# Designing a minibinder for a Thermoflavifilum ACT domain-containing protein

Target sequence: MKKDFSFIVYADNSFGILNRMINAFNRRRIRIRTLMASEDEQNPHTGSAGFILYTTEDMMRKVKPQIEKFIEVDHTHYEEGTTAFYQYLQQLSVEK

Starting binder: SSLVDQALGYFAEFFEDAEVVKEKGEKEKNPKLRKFVEMIHEQSKANGGIVVVDMDELEKMMN

Folding the sequences together gives this model.
């Protein structure tokens, strides 16, 4: 059964990492409802991307390790629902 | 090259006729795409490099 998942990716901003993640989702027919991108002008090596993905948990179990195999990706986190996405967005906004 | 620019590149694909032909064959970028790009850049500047794109809101801009 398809559900919303919050998917947070901590990664270096290099080599088109966002586009490569989006392509991975598209090849698996994972629907992207919402995308957040955050970059740090003081440290261009670091950044994060957030997604609300509409898919199954079985698909999330497959795509998470696929994304984590990109050299630029440090780690990822997902949770069912949209709450974790907006909590992370709020955290980033306060830190500014 | 930035994460924001990558996001813009992806979402630009949802706007048909990225350029609109004017009289005498002059080309102009799609006004809806231009507004979207401006909104994302304003959002990034206001929020210290944070942008959020919601597909439902994007679809409203394209219509």
């Amino acid at each position: 059964m398809k559900k919303d998942f919050s998917f947070i990716v901590y990664a270096d901003n290099s080599f088109g990492i966002l586009n490569r993640m989006i392509n991975a989702f598209n090849r698996r027919r994972i629907r992207i409802r919402t995308l957040m991108a955050s970059e740090d002008e003081q440290n261009p090596h670091t950044g994060s991307a957030g997604f609300i993905l509409y898919t199954t948990e079985d698909m999330m179990r497959k795509v998470k390790p696929q994304i984590e195999k990109f050299i630029e990706v440090d780690h990822t986190h997902y949770e069912e629902g949209t709450t974790a996405f907006y909590q992370y967005l709020q955290q980033l906004s306060v830190e500014k | 090259s930035s994460l924001v620019d990558q996001a813009l590149g992806y979402f630009a694909e949802f706007f048909e006729d990225a350029e609109v032909v004017k009289e005498k064959g002059e080309k102009e970028k799609n006004p809806k795409l231009r507004k979207f790009v401006e909104m994302i850049h304003e959002q990034s500047k206001a929020n210290g490099g944070i942008v959020v794109v919601d597909m439902d809101e994007l679809e409203k801009m394209m219509n």

Every structure and effect described here is predicted, and none rests on binding measurements.

## Variant 1

Imagine the starting binder with V to E at position 4. How would its affinity compare?

Prediction: Much lower. V4, in the binder's first helix, grazes target E39. With E4 there is no reliable pose, perhaps because two negative charges would meet. The starting binder remains the working design.

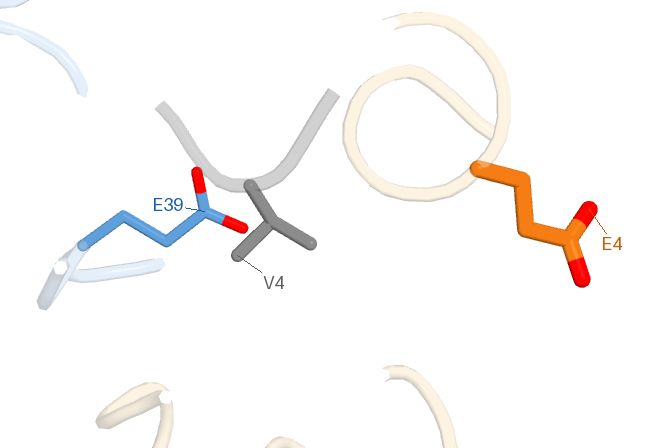
V to E at position 4, overlaid on the earlier pose near target E39, with the old side chain gray, the new one orange and target residues blue. Here and below, any dashes link polar atoms that lie close in one sampled model; some don't hold up in repeat predictions, and the text doesn't count them.

## Variant 2

Is F to Y at position 11 bad news for binding?

Prediction: Yes, binding suffers badly. Either ring rests against target L35 from the first helix, but the added hydroxyl may be poorly suited to this nonpolar spot. Binder Q6 also loses its packing against target N19.

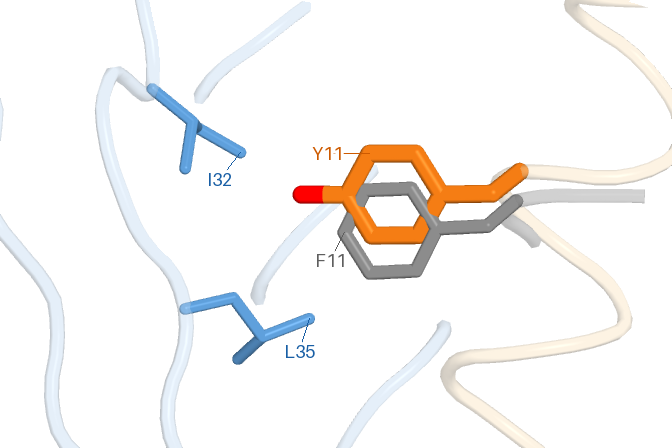
F to Y at position 11, with target I32 and L35.

## Variant 3

Up, down or flat: binding after V to M at position 51?

Prediction: Down. Both residues, in the binder's strand, touch target A37 and pair with its backbone. However, binder L3 and Q6 lose hydrogen bonds to target E39 and N19, respectively. The longer, more flexible M may suit the strand less than branched V.

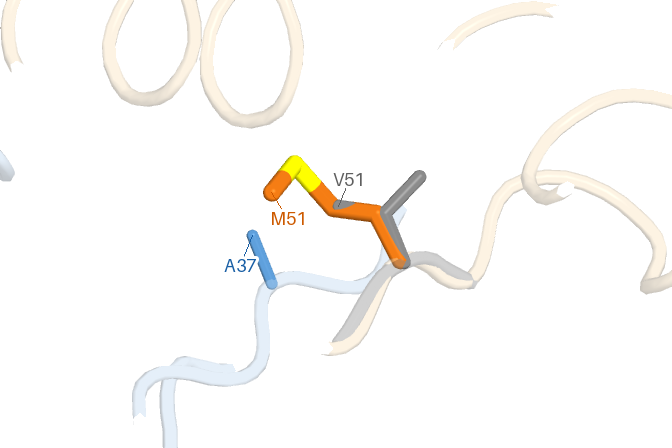
V to M at position 51, with target A37.

## Variant 4

Does V to A at position 4 make a poorer binder?

Prediction: Yes, a poorer one. The light touch on target E39 disappears, and binder Q6 loses contacts with target G16 and I17. Despite gains elsewhere, the smaller side chain may leave the first helix less well seated.

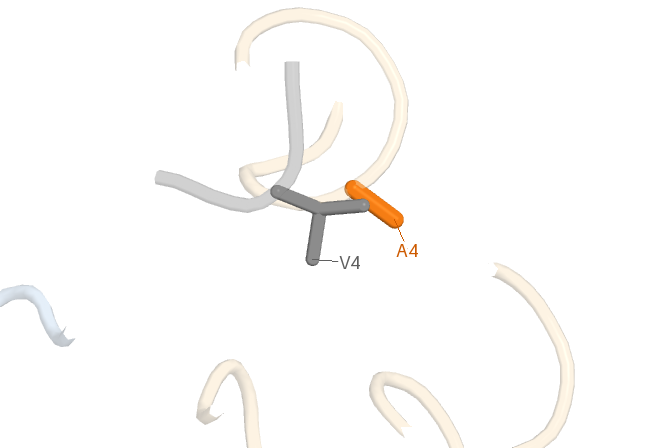
V to A at position 4, with the old binder overlaid on the new pose.

## Variant 5

Is binding lower or higher after Y to H at position 10?

Prediction: Lower. Y10, in the first helix, lies against target I22. H10 keeps that contact and hydrogen-bonds to target N19, but binder Q6 lets go of N19. The smaller, more polar ring may cover I22 less well.

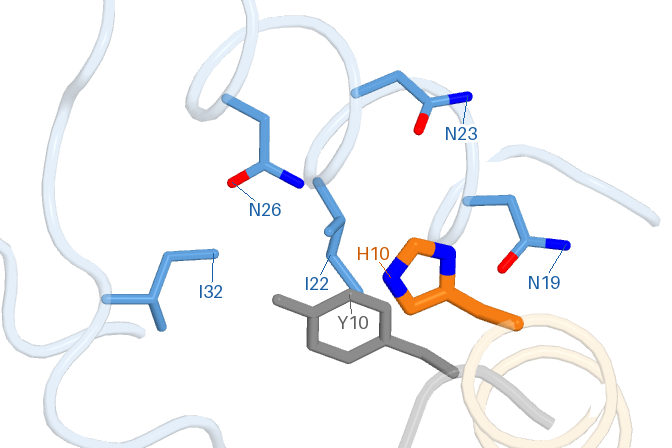
Y to H at position 10, with target N19, I22, N23, N26 and I32.

## Variant 6

Suppose the only change is F to W at position 11. How would affinity compare?

Prediction: Much higher. W11 still meets target L35, and its broader ring probably buries more nonpolar surface. Binder V4 now packs against target A37 and S38, and binder L3 against target S48, although hydrogen bonds to target E39 and N19 are lost. This becomes the working design.

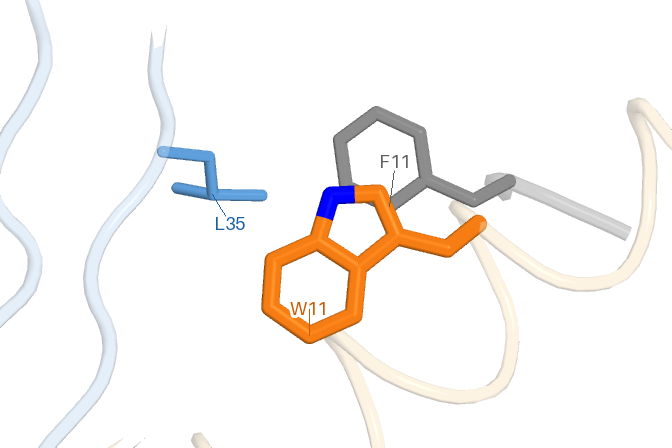
F to W at position 11, with target L35.

## Variant 7

Does R to K at position 34 spell trouble for binding?

Prediction: No, it is neutral. Neither residue, in the binder's third helix, makes lasting contact with the target, and the positive charge is preserved. The working design keeps R34.

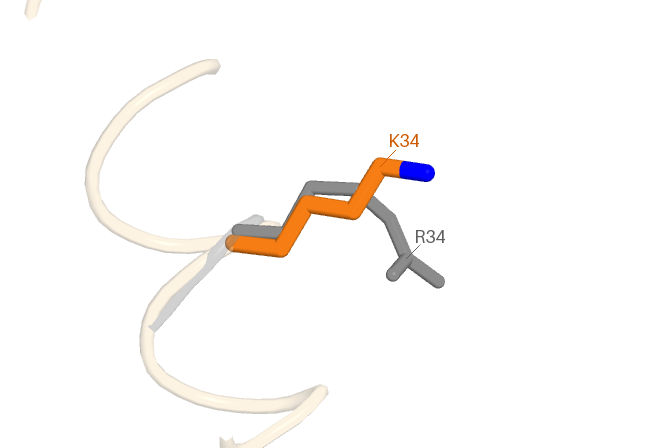
R to K at position 34, with no target residue near enough to show.

## Variant 8

Does binding go up, go down or stay flat after V to M at position 53?

Prediction: Sharply down. The strand's backbone pairing with target L35 survives, but binder V4 loses target S38 and binder Q6 loses a hydrogen bond to target N13. The longer side chain may disturb how the first helix sits beside the strand.

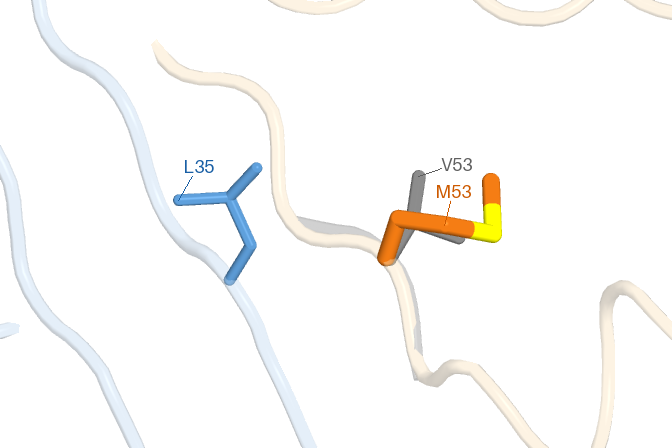
V to M at position 53, with target L35.

## Variant 9

Is the variant with D to A at position 54 a poorer binder?

Prediction: No, an equivalent one. D54, in the strand, only brushes target R33 and T34, whereas A54 packs against T34. Binder M55 stops packing against target R33, and the salt bridge from binder D56 to target R31 disappears. Neither the acid at 54 nor that bridge seems essential. The working design keeps D54.

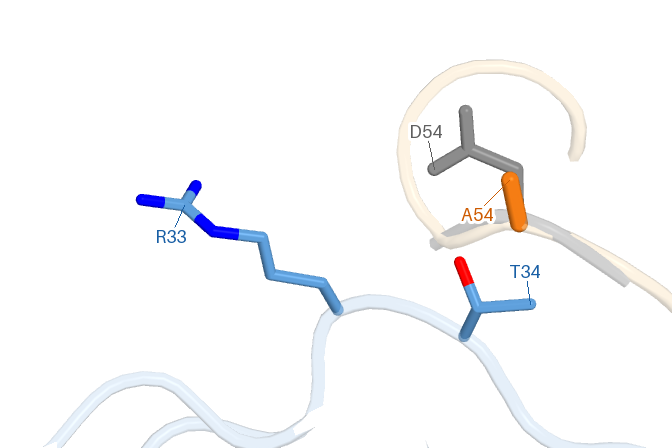
D to A at position 54, with target R33 and T34.

## Variant 10

With W11 now in place, is binding lower or higher after V to A at position 4?

Prediction: Lower. V4 sits against target A37 and S38, contacts that A4 is probably too short to hold. The binder shifts, bringing its L8 onto target I22 and L35 and its W11 onto target L18, while its L3 loses target N13, G47 and S48.

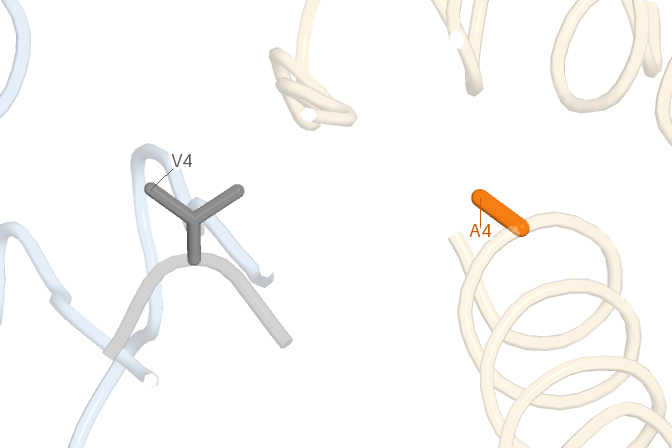
V to A at position 4, with the old binder superimposed on the new pose.

## Variant 11

Picture the working design with D to I at position 54. How would its affinity compare?

Prediction: Much lower. The faint contacts with target R33 and T34 give way to no dependable pose at all. Since A is tolerated here, the likelier problem is the bulky, branched side chain rather than the lost charge.

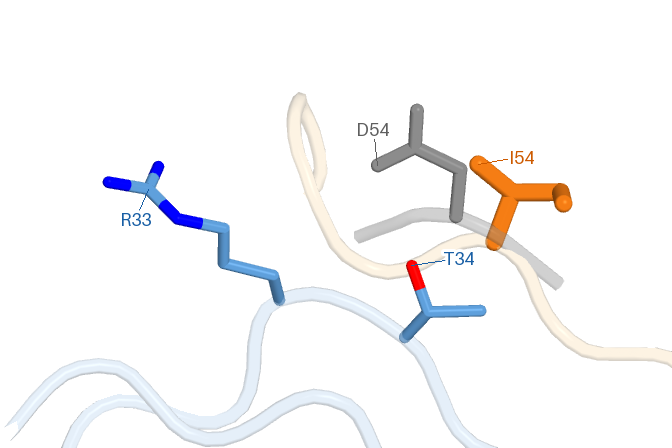
D to I at position 54, with target R33 and T34.

## Variant 12

Is S to H at position 1 bad news for binding?

Prediction: Yes, binding suffers. Both residues, at the binder's N-terminus, only graze target N13, so the contacts do not explain the loss.

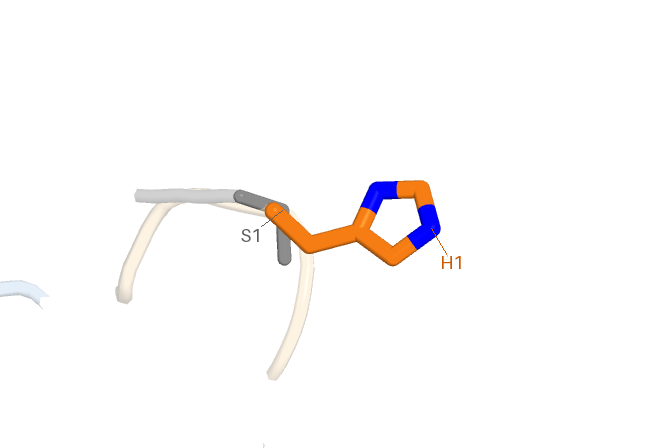
S to H at position 1, with no target residue near enough to show.

## Variant 13

Up, down or flat: binding after Q to L at position 6?

Prediction: Far down. From the first helix, Q6 hydrogen-bonds to the backbone of target N13, I17 and L18. The L side chain cannot form such bonds and instead meets target L35 as the binder shifts. This target loop appears to need a polar partner.

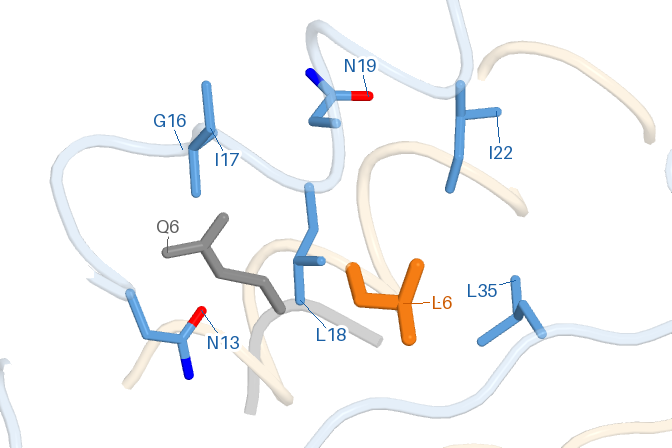
Q to L at position 6, with target N13, G16, I17, L18, N19, I22 and L35.

## Variant 14

Does M to W at position 55 give a poorer binder?

Prediction: Yes, a much poorer one. M55, in the binder's fourth helix, packs against target R33 and bonds to its backbone. W55 retains only the backbone bond, and the pose changes, with binder L33 meeting target N19 and I22. The rigid ring probably cannot fit where flexible M does.

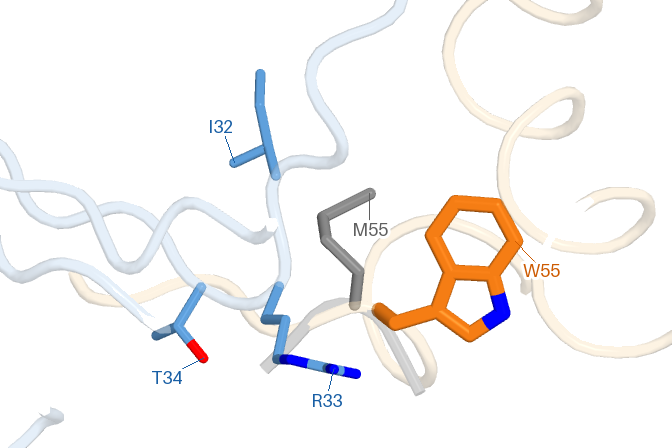
M to W at position 55, with target I32, R33 and T34.

## Variant 15

Is binding lower or higher after Y to F at position 10?

Prediction: Much lower. Y10 now touches both target I22 and L35, while F10 touches only I22, and binder L3 changes partners. Since H also loses ground here, the full length of Y, hydroxyl included, may matter.

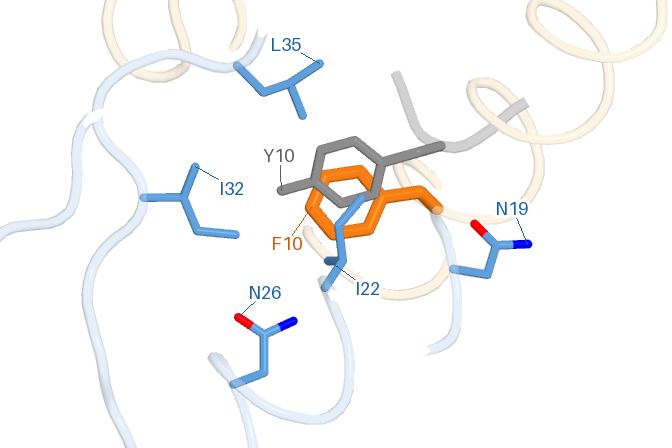
Y to F at position 10, with target N19, I22, N26, I32 and L35.

## Variant 16

Imagine changing only A to P at position 18. How would affinity compare?

Prediction: Much higher. A18, in the binder's second helix, has no stable target contact, and P18 merely skims target E39, so the effect is probably indirect. P restricts the backbone and may favor a different seating.

The binder does shift: its L3 leaves target N13, G47 and S48, its L8 reaches target L35, and its W11 adds target L18 and I22. A partly similar shift accompanies the loss in variant 10, so these contacts cannot be the whole explanation. This becomes the working design.

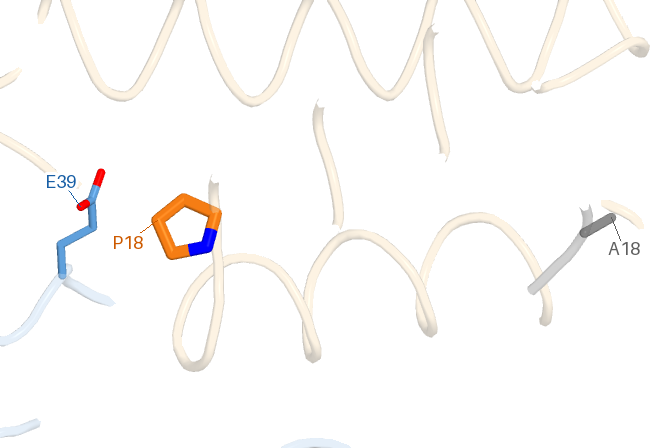
A to P at position 18 near target E39, with the old binder overlaid on the new pose.

## Variant 17

Does L to I at position 8 hurt binding?

Prediction: Yes, severely. L8, in the first helix, rests on target L35, but I8 makes no lasting contact. Binder V53 also stops packing against L35, and binder E16 loses target N13 and I17. Branching closer to the backbone probably gives I the wrong shape for this patch.

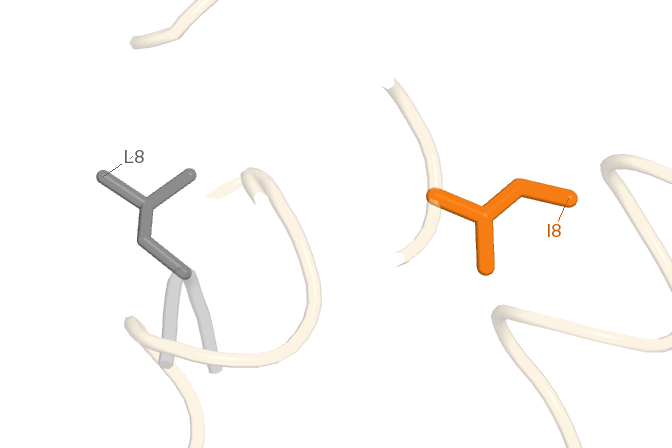
L to I at position 8, with the old binder overlaid on the new pose.

## Variant 18

Up, down or flat: binding after A to N at position 12?

Prediction: Steeply down. A12, in the first helix, nestles against target L18 and N19. N12 adds hydrogen bonds to their backbone and touches target G16, but binder E16 loses target N13 and I17. The larger residue may crowd E16 out.

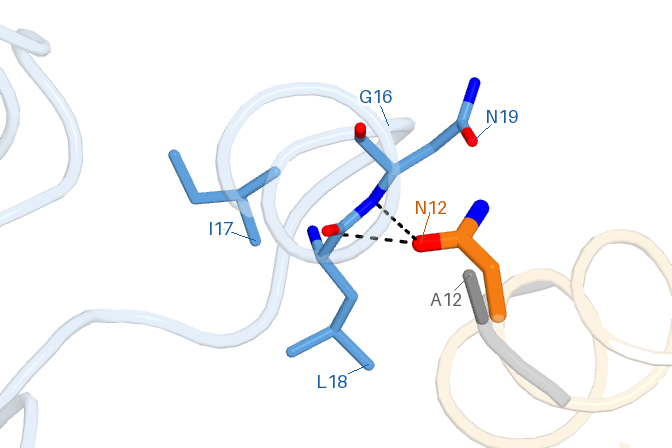
A to N at position 12, with target G16, I17, L18 and N19.

## The final design

The best design is variant 16, which carries F to W at position 11 and A to P at position 18. It has a confidently modelled interface and is predicted to bind far better than the starting binder.

Final sequence: SSLVDQALGYWAEFFEDPEVVKEKGEKEKNPKLRKFVEMIHEQSKANGGIVVVDMDELEKMMN

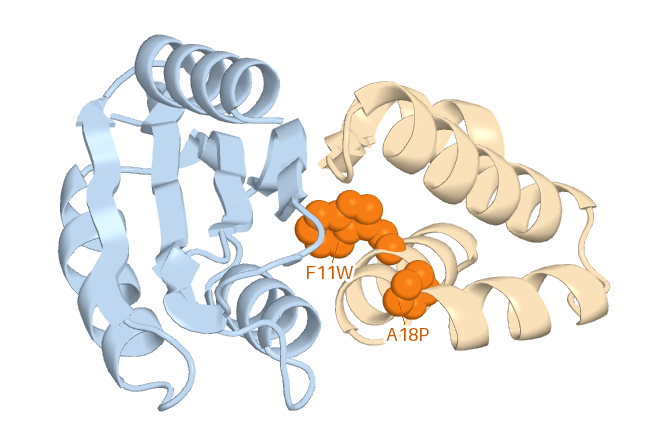
The final complex, with the target pale blue, the binder pale orange and the substituted side chains as orange spheres.

## What this target wants

The predictions favor a binder that pairs with the target's exposed strand. Binder G49, V51, V53 and M55 form backbone hydrogen bonds with target E39, A37, L35 and R33, respectively. Binder I50 and V52 add nonpolar contacts, including target L92 and L89. Compact V is preferred to M at 51 and 53, and flexible M to W at 55. Position 54 accepts D or A, but not I.

Alongside the strand, the predictions favor well-fitted nonpolar side chains over target L18, I22 and L35: broad W at 11, L rather than I at 8, and small A at 12. Binder F15 extends this packing toward target A37, though it goes untested. P at 18 seems to help indirectly.

The target loop around G16 and I17 appears to want a polar partner for its backbone, supplied by binder Q6 in the earlier pose and binder E16 in the final one. The preferences for S1, V4, Q6 and Y10 come from before that shift and may not carry over.

The predictions argue against Y at 11, bulk at 54 or 55, and gaining a hydrogen bond at the cost of a neighbor's contacts, as N at 12 does.